The binder covers a patch of an actinomycete ferredoxin that is built from a short helix and several loops, where acidic side chains lie among small hydrophobic residues, cysteines and glycines.

Target sequence: MAFFIAEPCTDIKDMSCVEECPVDCIYEGDRKLYINPVECIDCGACEPVCPVEAITTDRGATPEMASHKPDNARFFYERLPGRDEPLGNPGGAERIGPIGVDTPVISALPRVASTATQGTQVTTEQETR

Starting binder, a 67-residue helical miniprotein: PSATNRRKQRRWLEKHLAEARNDGEARRDILEYIARLDRLGDSDEEILELGREAAEMLEYHRARANQ

In silico complex, binder last:
Amino acid sequence: MAFFIAEPCTDIKDMSCVEECPVDCIYEGDRKLYINPVECIDCGACEPVCPVEAITTDRGATPEMASHKPDNARFFYERLPGRDEPLGNPGGAERIGPIGVDTPVISALPRVASTATQGTQVTTEQETR
Amino acid sequence: PSATNRRKQRRWLEKHLAEARNDGEARRDILEYIARLDRLGDSDEEILELGREAAEMLEYHRARANQ
């Protein structure tokens, strides 16, 4: 049972989980980090270090978090915007570097996740990256 | 790089060794993987692959202990 990263990571990307992963299976999108479910070894080292408590398993997930498990997998196994092929199982995040895009679900989120705490940015029809 | 991943995997295996103090079969296998990790060269690919093999071994023992 692999860990996954849910919505609270969006626009935070603390990176403490990356520092703890012994198999380097946590990959960087534009707004959020993603755990490769095949490469994950279920060690749990990443979960307690996440300051926004975004990392969990099926067993620990709230209903809100649970919908992000399939989305976390889609990052690797469906084509991402601007790419010709899915990422698959690259075998290590450090070597391939930041991916620079997100899944459609995460890309569609407001820039302040589900809260409006952003002081100078507005969400308008000119929503580009 | 590979040295960092080796250190993280060693720490992870040592934690499991401490948790398996009443399971002699698990302890023997964990110690063998620690020895393999220590002998492995600096190839990141090989280190990450050894970690995945060790995870399968740990899952085997977890499942055996649960029934």

Every structure and every effect on binding here comes from computation, not measurement. Each candidate carries substitutions in the binder and is compared with the incumbent, the best design so far. That is initially the starting design, which the modelling cannot place reliably on the target.

Predicted affinity after L48V and R52K stands below the incumbent's. Both substitutions shorten side chains in the binder's third helix while keeping their character, one hydrophobic and one positive. Neither design has a dependable pose, so contacts cannot explain the drop.

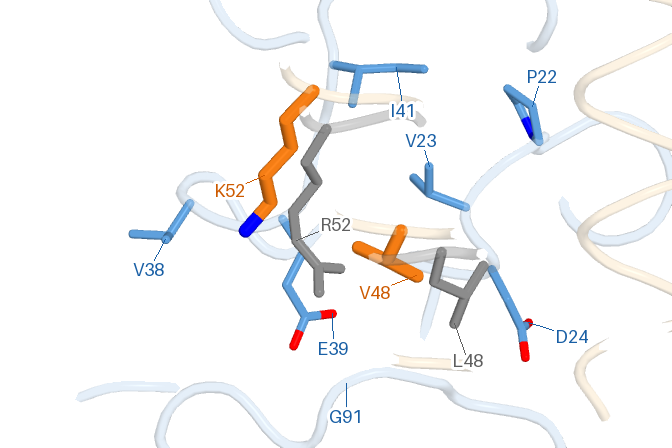
L48V and R52K near target V23, E39 and I41, with old side chains gray, new ones orange and target residues blue. In every panel, a dashed line is a polar contact in that particular model; the text follows the consensus of the predictions, so the two can differ.

For R11L with W12Y, the computed call is that binding is down. The first helix gives up a positive charge and trades its largest aromatic ring for a smaller one. The placement stays uncertain, and neither change can be singled out.

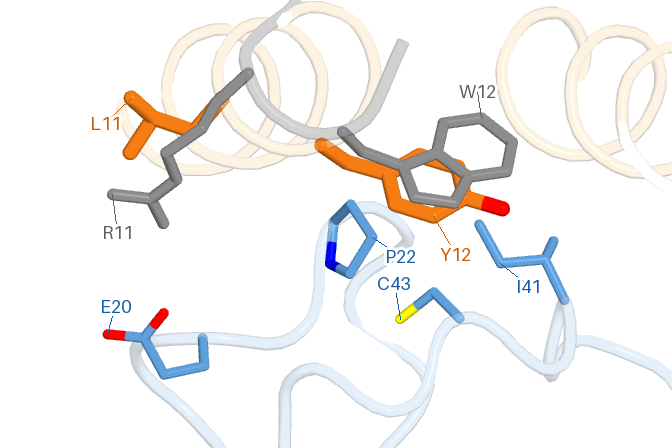
R11L and W12Y with target E20, P22, I41 and C43.

The pair K8L and L48M roughly matches the incumbent in the prediction. It removes a charge from the first helix and puts a more flexible hydrophobe in the third. A tie between two poorly placed designs says little about either position, and the starting design stays.

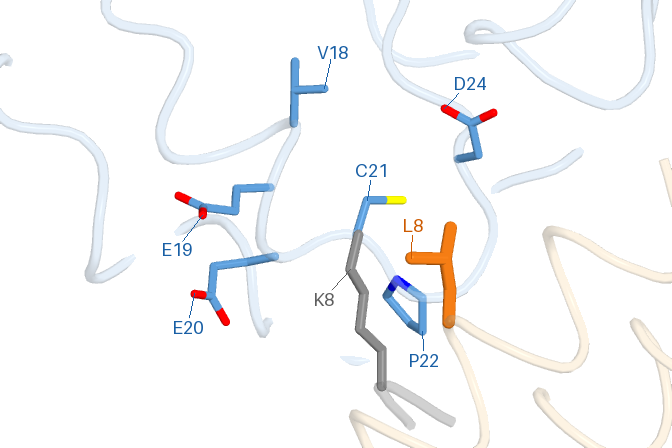
K8L beside target V18 through P22 and D24.

Under P1K and L48S, modelled affinity goes down. The binder's N-terminus gains a lysine, and a third-helix leucine becomes small and polar. Extra positive charge might seem to suit an acidic target, but no trustworthy pose emerges.

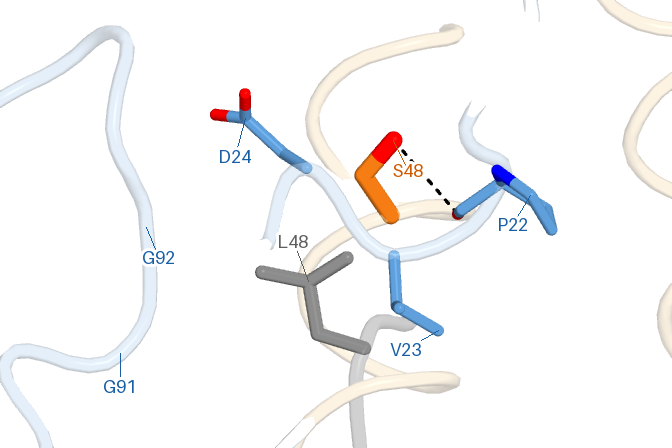
L48S with target V23, D24, G91 and G92.

K8H with W12M is predicted to weaken binding. These first-helix changes replace a dependable positive charge with a mostly neutral ring, and a broad indole with a flexible chain. There are still no reliable contacts to interpret.

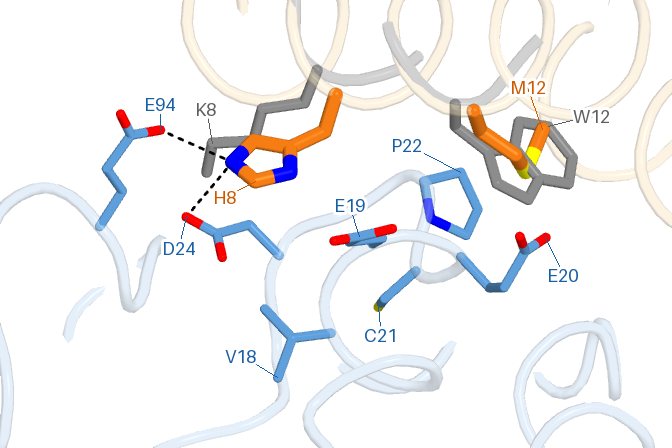
K8H and W12M near target E19, P22 and D24, with the old binder laid onto the new pose.

Expected affinity after K8V and W12N also falls short of the incumbent's. Valine is a poorer helix former than lysine, and asparagine has little of tryptophan's nonpolar surface. Either could matter, but the binding mode remains unresolved.

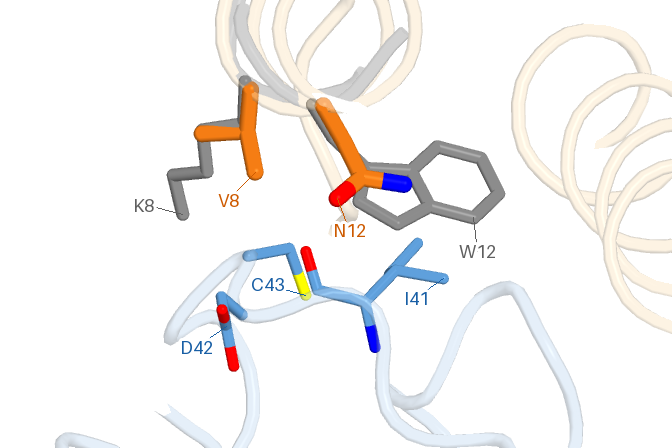
K8V and W12N with target I41, D42 and C43, the old binder laid onto the new pose.

For T4Y with I47F, predicted binding is sharply up, and the binder now has a credible pose. Y4, in the first helix, lies against target E19 and hydrogen-bonds to it, while F47, in the third, rests on target V23. Larger aromatic side chains plausibly give both helices a foothold, though the credit cannot be divided. This candidate becomes the incumbent.

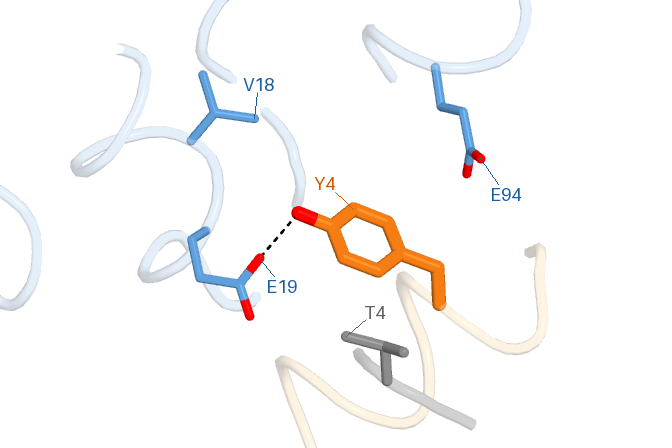
T4Y with target V18, E19 and E94.

Q9R with L48M underperforms the new incumbent by a wide computed margin. In the first helix, R9 keeps the glutamine's hydrogen bond to the backbone of target P22 but stops packing against that residue. M48 retains the leucine's contacts with target V23 and E39 and also reaches G91. Such modest changes do not account for so large a fall.

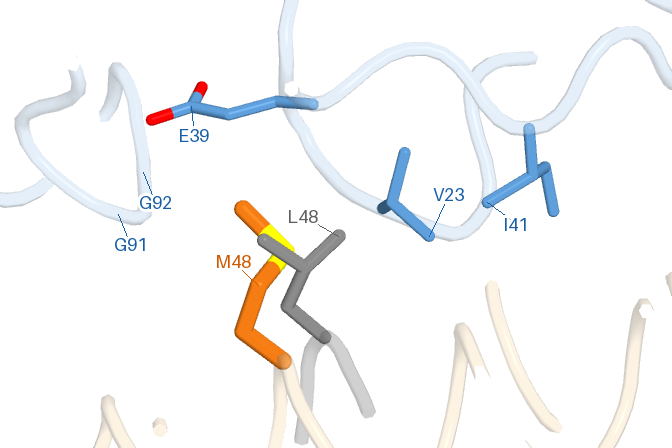
L48M among target V23, E39, I41 and G91.

Under L48M and R52Q, predicted affinity goes down. M48 again adds target G91 to its contacts. Q52 still leans on target I41 but lacks the arginine's hydrogen bond to the V38 backbone, and binder R11 loses its salt bridge with target E20. Arginine's long reach may be what lets it both cover I41 and donate to the backbone.

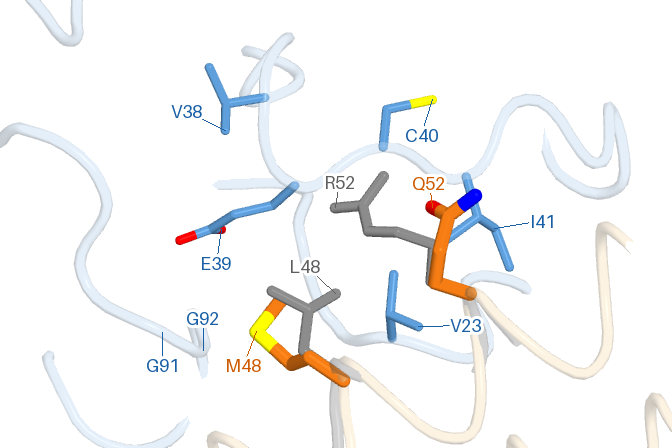
L48M and R52Q with target V23, V38, E39 and I41.

W12F with N22D is predicted to weaken binding. Binder W12 spans target P22, I41 and C43, whereas F12 keeps P22 and C43 but exchanges I41 for A45. Binder position 22, in a loop, has no lasting target contact either way. Some contacts appear elsewhere, but binder S2 and N5 lose hydrogen bonds to target E94 and D24, respectively. The smaller ring may fit this hydrophobic patch less well.

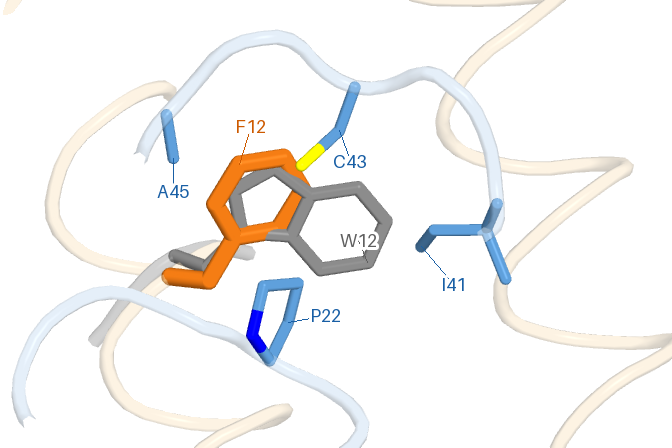
W12F against target P22, I41, C43 and A45.

Modelled affinity after K8L and R11Q stands below the incumbent's. Binder K8 hydrogen-bonds to the backbone of target V18 and C21, forms a salt bridge with D24 and lies along E19. Leucine keeps only the E19 packing. Q11 also gives up the arginine's salt bridge with target E20. Removing positive groups from this acidic stretch is a likely cost, one that K8L could hardly reveal before there was a pose to disturb.

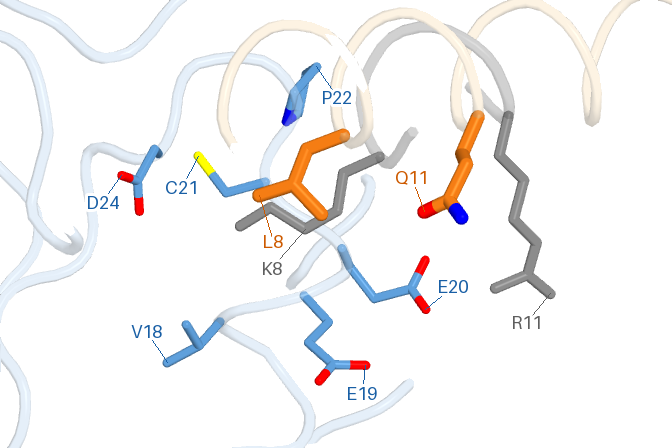
K8L and R11Q with target V18, E20, C21 and D24.

For S2A with Q9N, the computed call is that binding is far down, and the pose becomes unreliable. In the incumbent, S2 in the N-terminal loop hydrogen-bonds to target E94, and Q9 engages target P22. Alanine has no hydroxyl and asparagine has less reach, but which matters more is unclear.

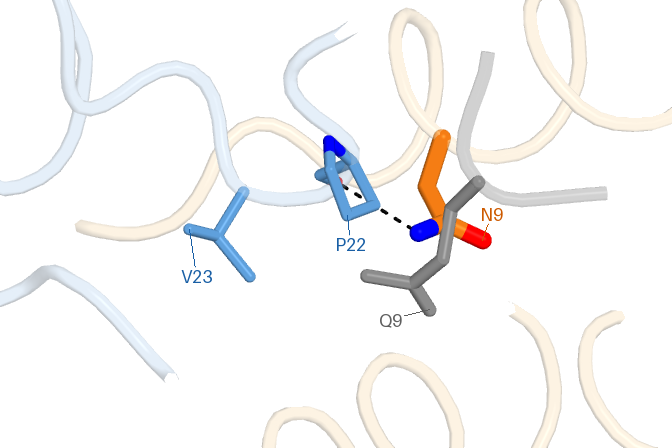
Q9N beside target P22 and V23.

F47R with R52I underperforms the incumbent in the prediction. R47 exchanges the ring's packing on target V23 for hydrogen bonds to the backbone of V23 and G91. I52 only grazes target I41 and cannot bond to V38. The new polar contacts apparently do not repay the lost packing and the lost arginine at 52.

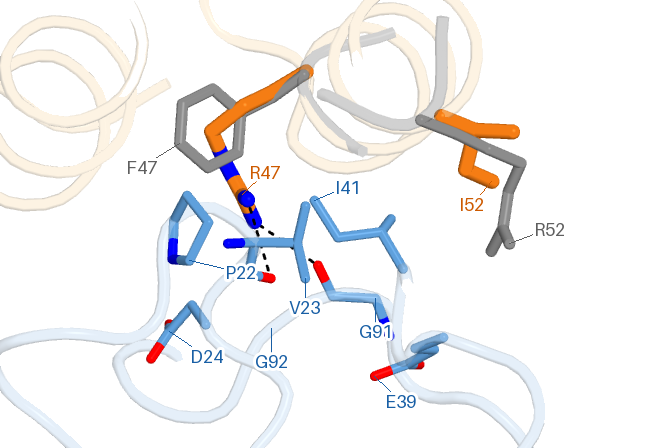
F47R and R52I with target V23, E39, I41 and G91.

Under K8A and L48I, expected affinity drops steeply. A8 merely touches target E20, and the lysine's polar network is gone. I48 keeps target V23 but shifts from E39 toward G91 and G92. Binder N5 moves from target D24 and E94 to the V18 and C21 backbone that K8 has vacated, which seems a poor replacement for a charged amine.

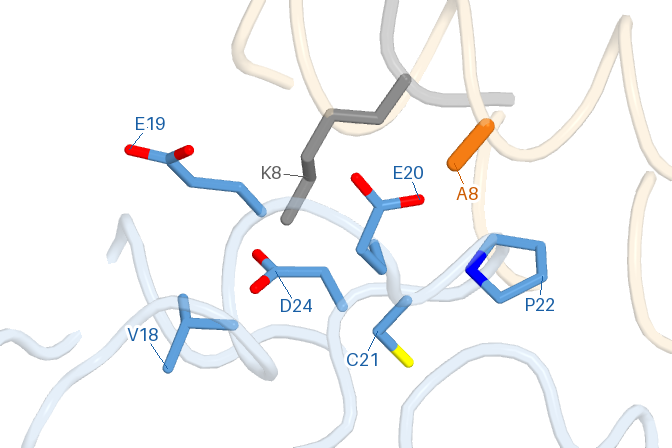
K8A with target V18, E20, C21 and D24.

Q9M with A55N is predicted to strengthen binding. M9 meets target P22 through a hydrogen bond between the two backbones. In the third helix, A55 simply rests on target I41, while N55 hydrogen-bonds to the backbone of I41 and D42 and packs against C43. Elsewhere, binder Y4 settles on target D24 and E94, N5 trades D24 for the G91 backbone, and S2 releases E94. The asparagine's bonds are an appealing explanation, although its effect is not isolated. Both substitutions carry forward in the new incumbent.

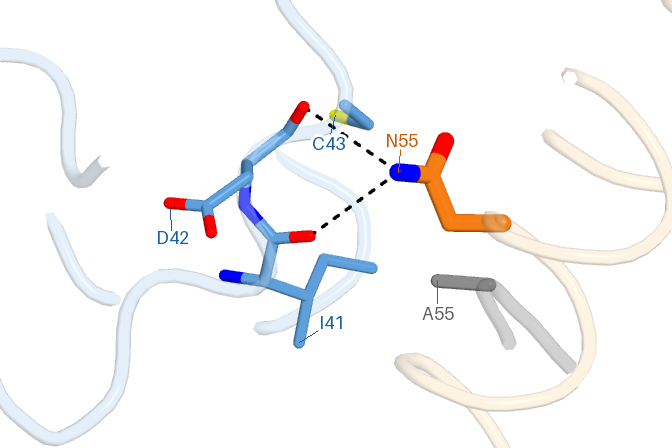
A55N with target I41, D42 and C43.

Predicted affinity after R11K and N55D stands below that of this incumbent. K11 is still positive, yet does not sustain the salt bridge with target E20. D55 keeps its contact with target C43 but loses the backbone hydrogen bonds, probably because a carboxylate cannot donate as an amide does. A new salt bridge from binder D44 to target R95 is not enough to compensate.

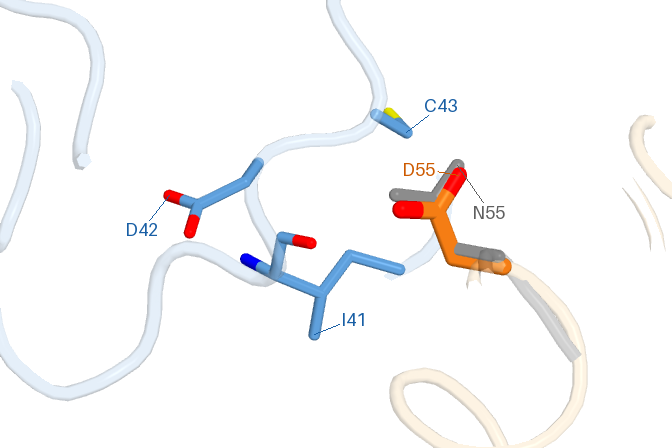
N55D with target I41, D42 and C43.

For N5D with N55Y, modelled binding is far down. D5, in the first helix, bonds to target G91 backbone to backbone and brings negative charge toward an acidic surface. Y55 lies on target C43 and A45 without the asparagine's hydrogen bonds. Binder M9 gains packing on target P22, but K8 loses it, and Y4 leaves D24 and E94. Added bulk seems no replacement for a well-placed amide.

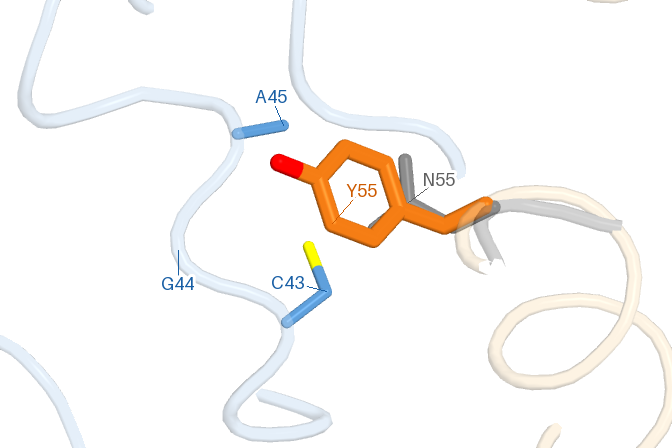
N55Y with target C43, G44 and A45, the old binder laid onto the new pose.

R11E with G51Q underperforms the incumbent badly in the prediction, leaving no dependable pose. E11 puts a negative charge where arginine pairs with target E20. G51, in the third helix, only just brushes target I41, and a glutamine there may lack room. Repulsion and crowding are both plausible, and this candidate cannot separate them.

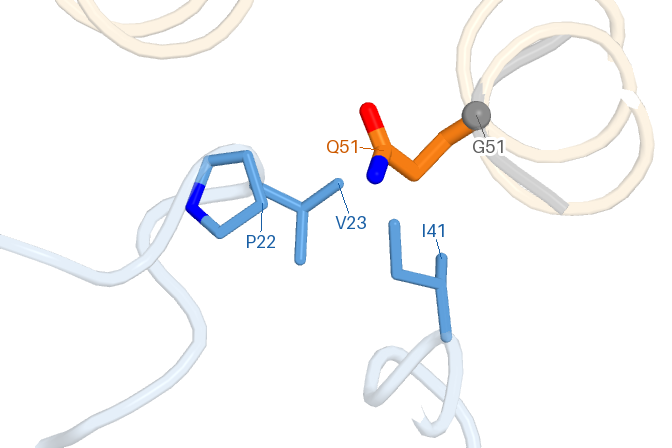
G51Q near target P22, V23 and I41, with the variant laid onto the earlier design's pose.

The best design overall carries T4Y, Q9M, I47F and A55N. It is predicted to bind far better than the start, with a confidently modelled interface.

Final sequence: PSAYNRRKMRRWLEKHLAEARNDGEARRDILEYIARLDRLGDSDEEFLELGREANEMLEYHRARANQ

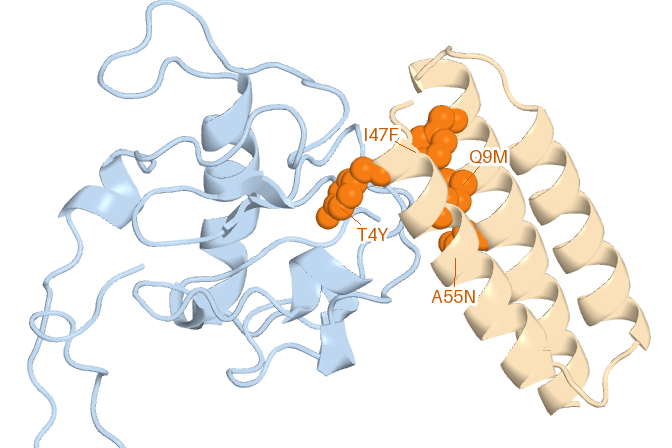
The final complex, with the target pale blue, the binder pale orange and side chains that differ from the start as orange spheres.

On this target, the predictions favor a binder that covers hydrophobic P22, V23 and I41 while meeting the nearby acids and exposed backbone with positive charges and hydrogen-bond donors. In the first helix, that means lysine at 8 for target D24 and the V18 and C21 backbone, and arginine at 11 for E20, joined there by binder K15. Tryptophan at 12 spans target P22, I41 and C43, tyrosine at 4 lies on D24 and E94, and binder N5 and M9 bond to the backbone of target G91 and P22, respectively.

In the third helix, they favor phenylalanine at 47 and leucine at 48 over target V23, arginine at 52 across I41 to the V38 backbone, and asparagine at 55 for the I41 and D42 backbone. They argue against removing the charge at 8 or 11, shrinking the ring at 12, replacing the donors at 52 and 55, and placing acids at 5, 11 or 55, and they suggest caution about enlarging G51. Because the substitutions all come in pairs, each of these single-position preferences is an inference.